Student: How does a binder grip a surface where aromatic rings lie among charged side chains, covering the greasy parts without stranding the charges? That is the problem at this site on holo-[acyl-carrier-protein] synthase from Spiroplasma.

The target sequence is: MKNVGIDIIEINRMQLKPEFIKRYLSQEEWKEFQTLATEFSKKQFLASKWALKEAIYKALPSEHLVFDQINITENEYGQPTVKIKDYQISLSLSHNQTNVVAIAICH

The starting minibinder, 94 residues long, is: SLSDEFRDQFDAIVERAAADMSRAYNAGDRGGQEQTVEDFARDARRLLRQNMPPDLADRAVDALVRALRQSSSLSEDDRVSYINQAFIRFQLDN

Computed backbone of the complex, before any changes:
Amino acid sequence: MKNVGIDIIEINRMQLKPEFIKRYLSQEEWKEFQTLATEFSKKQFLASKWALKEAIYKALPSEHLVFDQINITENEYGQPTVKIKDYQISLSLSHNQTNVVAIAICH
Amino acid sequence: SLSDEFRDQFDAIVERAAADMSRAYNAGDRGGQEQTVEDFARDARRLLRQNMPPDLADRAVDALVRALRQSSSLSEDDRVSYINQAFIRFQLDN
């Protein structure tokens, strides 16, 4: 049983090829990605989405989650949020110039 | 090191395995499920060993086989996505 997941990823490891990206972004996230101007903002966005989804995946391993079907949004306070069935999931993200860390807690 | 040709071959192998698993799983055919895993492992190993060092390729196959087994009850499209995300995870970790 896992109720907490954590993941860390190097921003520069993220590939910018569309065929790679589309395999783990939702349609809404893909649209948002295409609005980003710089390589750094693009890679940071991808690292953030991957880390959050990996953290969620580790917190809910029996669900066999498919990442391109997970849509991470922000609430009115700028906090990442997700809707998966009736689970109560809290998400948090932090980053510096090189890494992103994400945590997911399933209540 | 992953060419367009590799990607086409990889996608074909995954799609075939996903379809074969759907047929076997829906029929309650445990032997067919195991045959699907064996065929997938063989085909993936051959392709991956042509595109990366043998030890790395074998570890990738193990991850992909695990993903195929874990996704046996998912819809065919979800199974394809699940296996692909397992490969992406492998690439990011290695």

Tutor: All the structures here are computer models, and the binding effects are predicted from them rather than measured. At the start, binder helix 4 makes most of the contacts. Its Ile88 lies against target Phe20, Tyr24 and Trp50, and its Leu92 against target Ile9, Arg13 and Trp50, while its Tyr82, Asn84, Gln85 and Arg89 add polar contacts. From binder helix 1, Arg7 and Asp11 form salt bridges with target Glu19 and Arg23, respectively. Each design is compared with its parent, the best design so far.

Student: Does E5A+I88L make this a weaker binder?

Tutor: No, predicted binding is about the same, and the parent stays. Binder position 5, in helix 1, has no lasting target contact as either residue. At 88, leucine keeps target Tyr24 and Trp50 but loses Phe20, so this aromatic patch seems to accept more than one aliphatic shape.

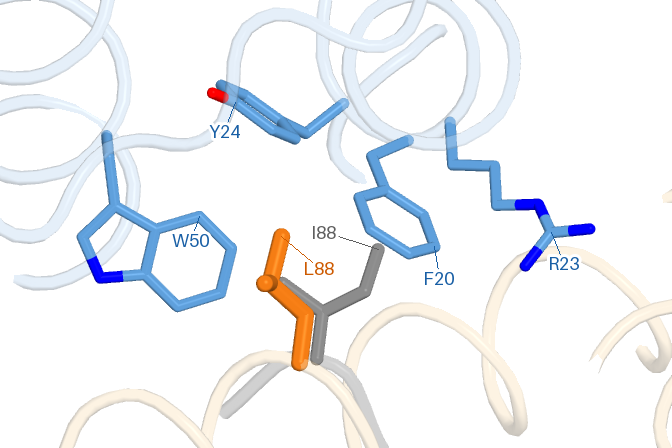
I88L is shown with the old side chain in gray, the new one in orange, and target Phe20, Arg23, Tyr24 and Trp50 in blue. Only one of the repeated predictions is pictured each time, with dashes for its possible hydrogen bonds; some don't hold up in repeat predictions, and the text doesn't count them.

Student: Should L74R+Y82H+R89K be considered a gain-of-binding variant?

Tutor: No, it is predicted to lose heavily. In the parent, binder Arg89 pairs with target Glu54 and rests on Trp50 and Tyr57. Binder Tyr82 hydrogen-bonds to that same Tyr57, and the binder's loop residue Leu74 grazes target His64. The variant cannot be placed reliably, so its contacts are unknown and no single substitution takes the blame.

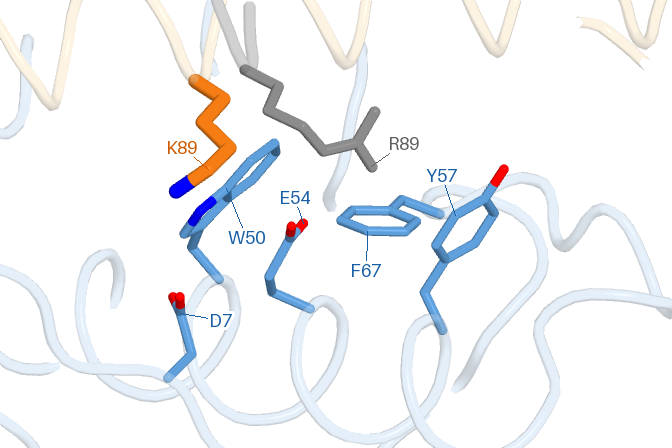
R89K is shown with target Trp50, Glu54, Tyr57 and Phe67.

Student: Is R89F+L92Y tolerated without loss of affinity?

Tutor: No, predicted affinity falls sharply, and the binder sits differently. Its Phe89 lies against target Ile9, Arg13, Met14 and Trp50, with no bridge to Glu54. Its Tyr92 moves to target Ile8 and Glu10 and hydrogen-bonds to Asn99. These new contacts apparently cannot replace the original arrangement.

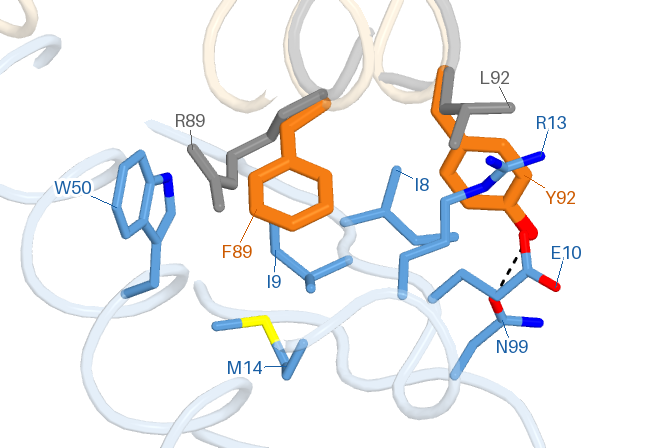
R89F+L92Y is shown with the old binder laid onto the new pose, near target Ile8, Ile9, Glu10, Arg13, Met14, Trp50 and Asn99.

Student: True or false: R89M alone would outperform the parent.

Tutor: False, it is expected to do far worse, and no trustworthy binding geometry emerges. Methionine is long and flexible, but it cannot form a salt bridge with target Glu54. This suggests that binder Arg89 matters for its charged tip as well as its packing against the target's rings.

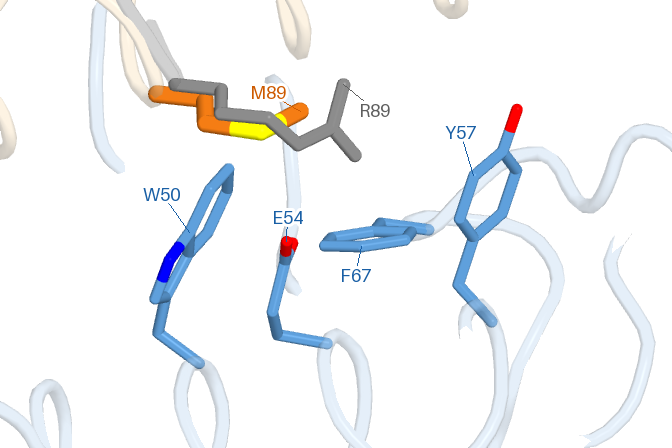
R89M is shown with target Trp50, Glu54, Tyr57 and Phe67.

Student: Does Y82T raise, lower or preserve binding?

Tutor: It lowers predicted binding. Binder Tyr82 leans on target Tyr57 and His64 and hydrogen-bonds to the former, whereas threonine makes no consistent contact, probably because it is too short. Binder Leu74 and Gln85 gain packing on target His64 and Val66, respectively, without making up the difference.

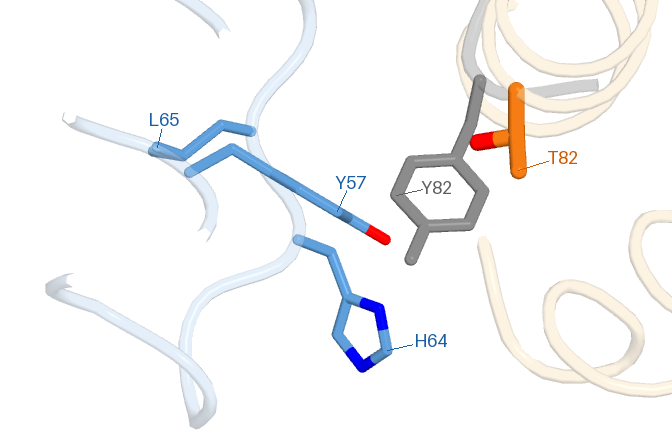
Y82T is shown with target Tyr57, His64 and Leu65.

Student: Does Y82V+Q85M weaken the binder?

Tutor: Yes, greatly, by prediction, and the model finds no dependable placement. The parent's Gln85 hydrogen-bonds to the backbone of target Leu65 and Phe67. Methionine lacks the amide for that, and valine lacks tyrosine's reach and hydroxyl. Either loss could contribute.

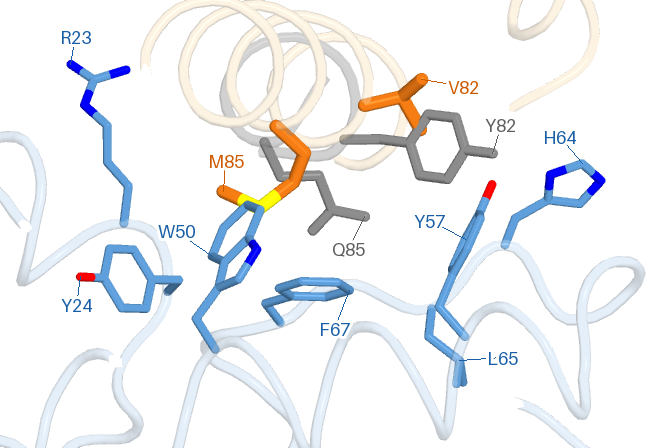
Y82V+Q85M is shown with target Trp50, Tyr57, His64, Leu65 and Phe67.

Student: Would L74R+Q85V count as a gain in binding?

Tutor: No, it is a large predicted loss, with the bound arrangement again uncertain. Valine cannot reproduce glutamine's hydrogen bonds to the target backbone. Both designs that replace binder Gln85 fare badly, which hints that the amide matters, but neither isolates it, and the arginine in the loop may also cost something.

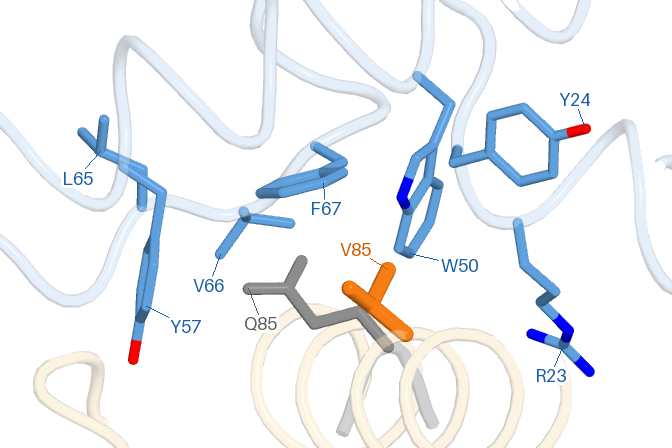
Q85V is shown with target Trp50, Leu65, Val66 and Phe67.

Student: Can the binder take D11Y+N94H without losing affinity?

Tutor: Yes, computed affinity is about unchanged, so the starting design remains the parent. Binder position 11 exchanges its salt bridge with target Arg23 for packing against Glu19 and Phe20, perhaps an even trade. At the binder's tail, residue 94 only brushes target Arg13 either way.

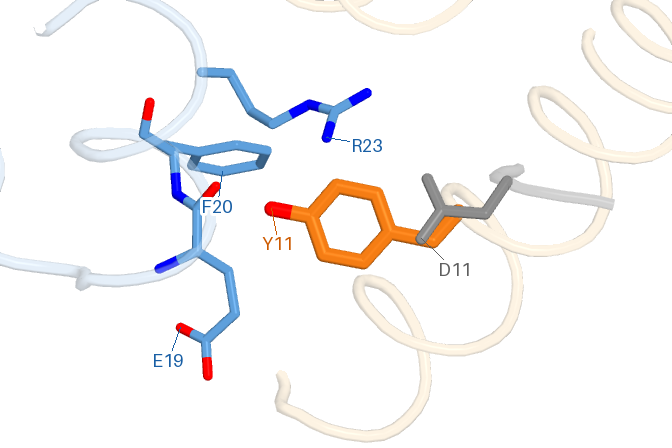
D11Y is shown with target Glu19, Phe20 and Arg23.

Student: True or false: D11L+I88V would bind better than the parent.

Tutor: True, the predicted gain is large, and this becomes the parent. Binder Leu11 gives up the bridge to target Arg23 and settles against Glu19 and Phe20, while binder Val88 keeps target Tyr24 and Trp50 but leaves Phe20. Elsewhere, binder Phe10 now reaches target Phe20, and binder Asp77 takes up target Arg23 through a salt bridge and a backbone hydrogen bond.

Covering the ring while keeping the charge paired may explain the gain, but neither substitution is tested alone. Tyrosine at 11 touches the same target residues without a gain, so those contacts are not the whole explanation.

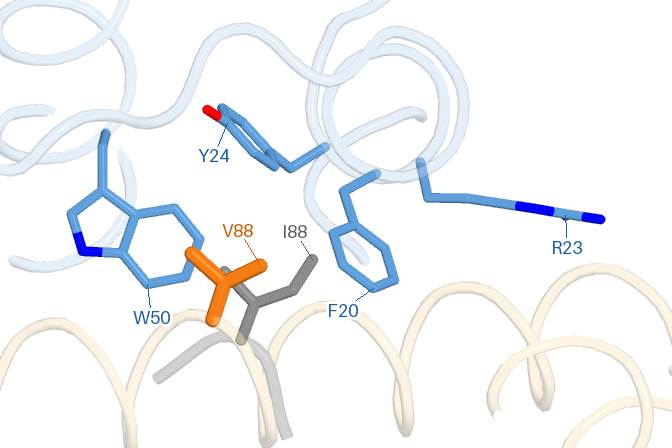
I88V is shown with target Phe20, Arg23, Tyr24 and Trp50.

Student: Is binding raised, lowered or preserved by L74M?

Tutor: Raised, in the prediction, and the substitution is carried forward. In the parent, the binder's Leu74 only skims target Val66. Methionine packs against it, and binder Tyr82 now does too. The longer, more flexible side chain plausibly lets the loop reach this small hydrophobic surface.

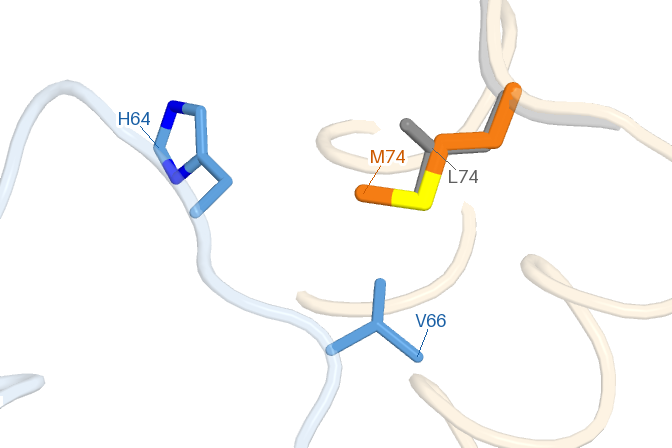
L74M is shown with target His64 and Val66.

Student: Does D77Y+V80E+R89F make a weaker binder?

Tutor: Yes, it is predicted to be far weaker, with no credible docked structure. All three positions lie in binder helix 4. The parent's Asp77 and Arg89 pair with target Arg23 and Glu54, respectively, and its Val80 rests on that Arg23. Neither aromatic replacement can keep its salt bridge. The loss fits the other designs lacking binder Arg89, though the three effects are not separated.

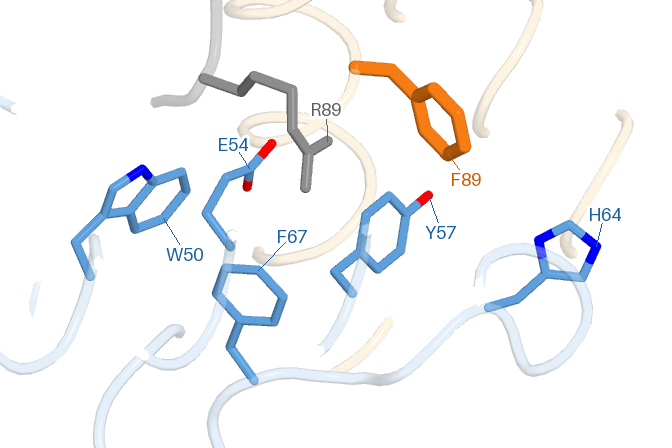
R89F is shown with the variant laid onto the parent's pose, near target Trp50, Glu54 and Tyr57.

Student: Should R7D be called a gain-of-binding variant?

Tutor: No, modelled binding drops. In this parent, binder Arg7 touches target Lys17 and Phe20, putting two positive charges together. Aspartate forms a salt bridge with that lysine, as does binder Asp4, but now sits near the negative target Glu19. Binder Phe10 and Leu11 also lose target Phe20, and binder Asp77 loses its bridge to target Arg23. In this setting, those costs seem to outweigh the new pairing.

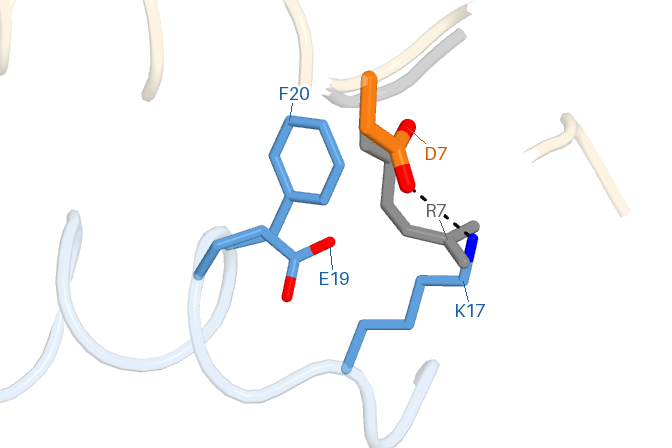
R7D is shown with target Lys17, Glu19 and Phe20.

Student: Is Y82L+L92M tolerated with affinity intact?

Tutor: No, much of the predicted affinity is lost. The parent's Tyr82 hydrogen-bonds to target Tyr57 and His64 and lies along His64, Leu65 and Val66. Leucine makes neither bond and hardly reaches that loop. Binder Met92 keeps target Arg13 and Met14 and adds Ile9, but loses Trp50 and a backbone hydrogen bond to Arg13. Given Y82T, position 82 probably contributes, though 92 may as well.

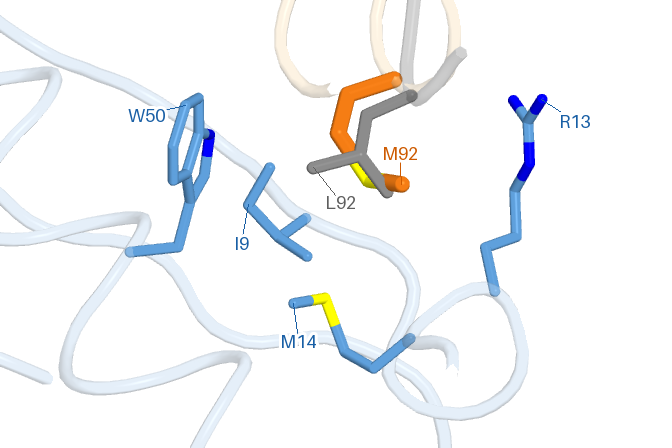
L92M is shown with target Ile9, Arg13, Met14 and Trp50.

Student: True or false: R7Y would outperform the parent.

Tutor: False, the two are expected roughly to tie, and the parent is kept. Tyrosine touches target Lys17 and Phe20 as arginine does, without the like charge, and binder Asp4 gains a bridge to that lysine. The contacts do not explain why this brings no benefit.

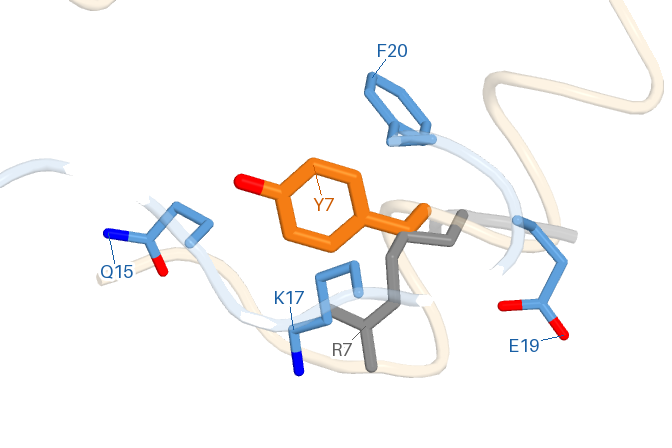
R7Y is shown with target Gln15, Lys17, Glu19 and Phe20.

Student: Does R7D+N84V+V88I raise, lower or preserve binding?

Tutor: It raises predicted binding, and all three substitutions pass into the parent. Binder Asp7 pairs with target Lys17, this time without crowding Glu19. Binder Val84 gives up asparagine's hydrogen bond to the backbone of target Phe20 but still lies against that residue and Arg23. Binder Ile88, one carbon larger than valine, regains target Phe20. Elsewhere, binder Leu2 adds a backbone hydrogen bond to target Lys17, while binder Leu11 and Phe87 let go of target Glu19 and Phe20, respectively.

Since R7D alone is unfavorable, the helix 4 changes probably help, perhaps by enclosing target Phe20 more snugly, but their shares are unknown.

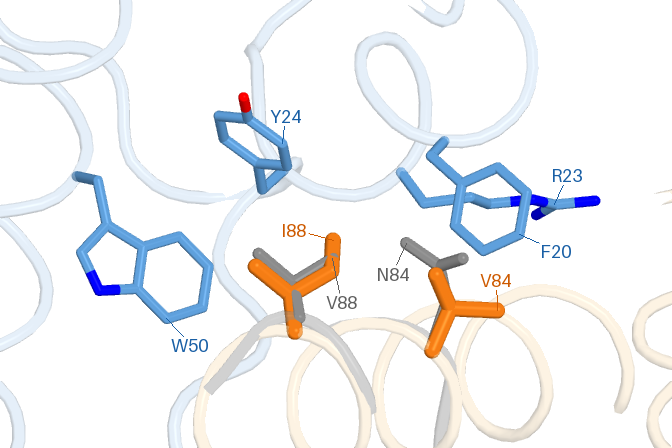
N84V+V88I is shown with target Phe20, Arg23, Tyr24 and Trp50.

Student: Does V80E weaken binding?

Tutor: No, predicted binding stays about level, and the parent keeps valine. Binder Glu80 retains the packing against target Arg23 and adds a salt bridge. That arginine already pairs with binder Asp77 in the parent, so another acid may add little. This also suggests that V80E is not the main problem in D77Y+V80E+R89F, although the parents differ.

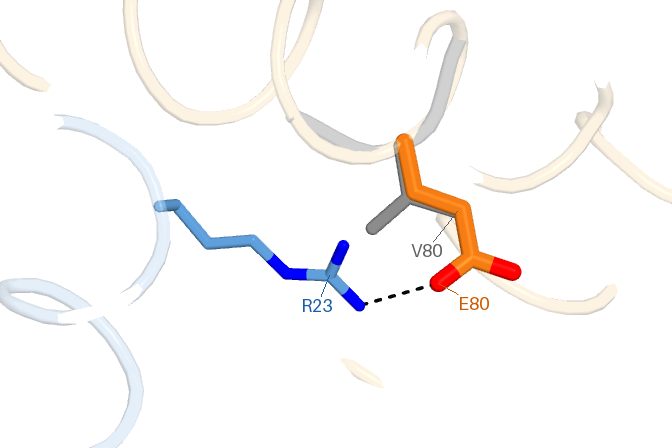
V80E is shown with target Arg23.

Student: Which design comes out best overall?

Tutor: The one carrying R7D+D11L+L74M+N84V, with position 88 back at isoleucine. It is predicted to bind far better than the start, and its interface is modelled with confidence.

Its sequence is: SLSDEFDDQFLAIVERAAADMSRAYNAGDRGGQEQTVEDFARDARRLLRQNMPPDLADRAVDALVRALRQSSSMSEDDRVSYIVQAFIRFQLDN

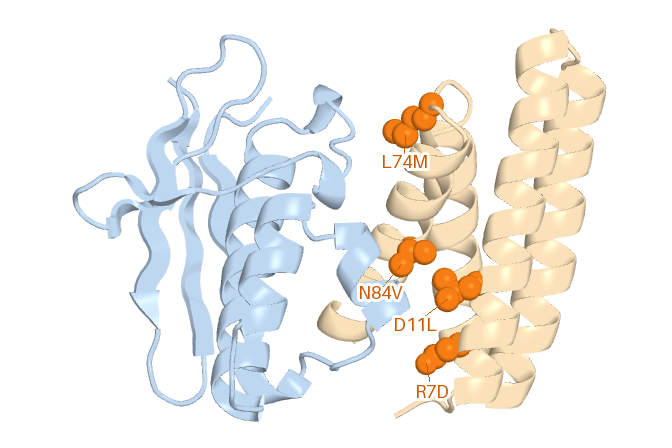
The whole final complex is shown with the target in pale blue, the binder in pale orange, and the side chains of R7D+D11L+L74M+N84V as orange spheres.

Student: So what does this target want from a binder?

Tutor: The predictions favor a helix 4 whose side chains combine packing with polar bonds. That means binder Arg89 for target Glu54 and the neighboring rings, binder Tyr82 for target Tyr57 and His64, and probably binder Gln85 for the backbone of target Leu65 and Phe67.

Around these, they favor nonpolar side chains: binder Leu11, Val84 and Ile88 around target Phe20, binder Leu92 on target Trp50, and binder Met74 on target Val66. Of those, only Met74 has its benefit isolated, and position 88 also appears to accept leucine or valine. Binder Asp77 gives target Arg23 a partner, while binder Asp7 is favored only alongside other substitutions.

They argue against replacing binder Arg89 or shortening binder Tyr82 and, less directly, against a nonpolar residue at 85 or a change at 92. An extra salt bridge at the rim is not expected to help by itself, least of all if it costs packing on target Phe20.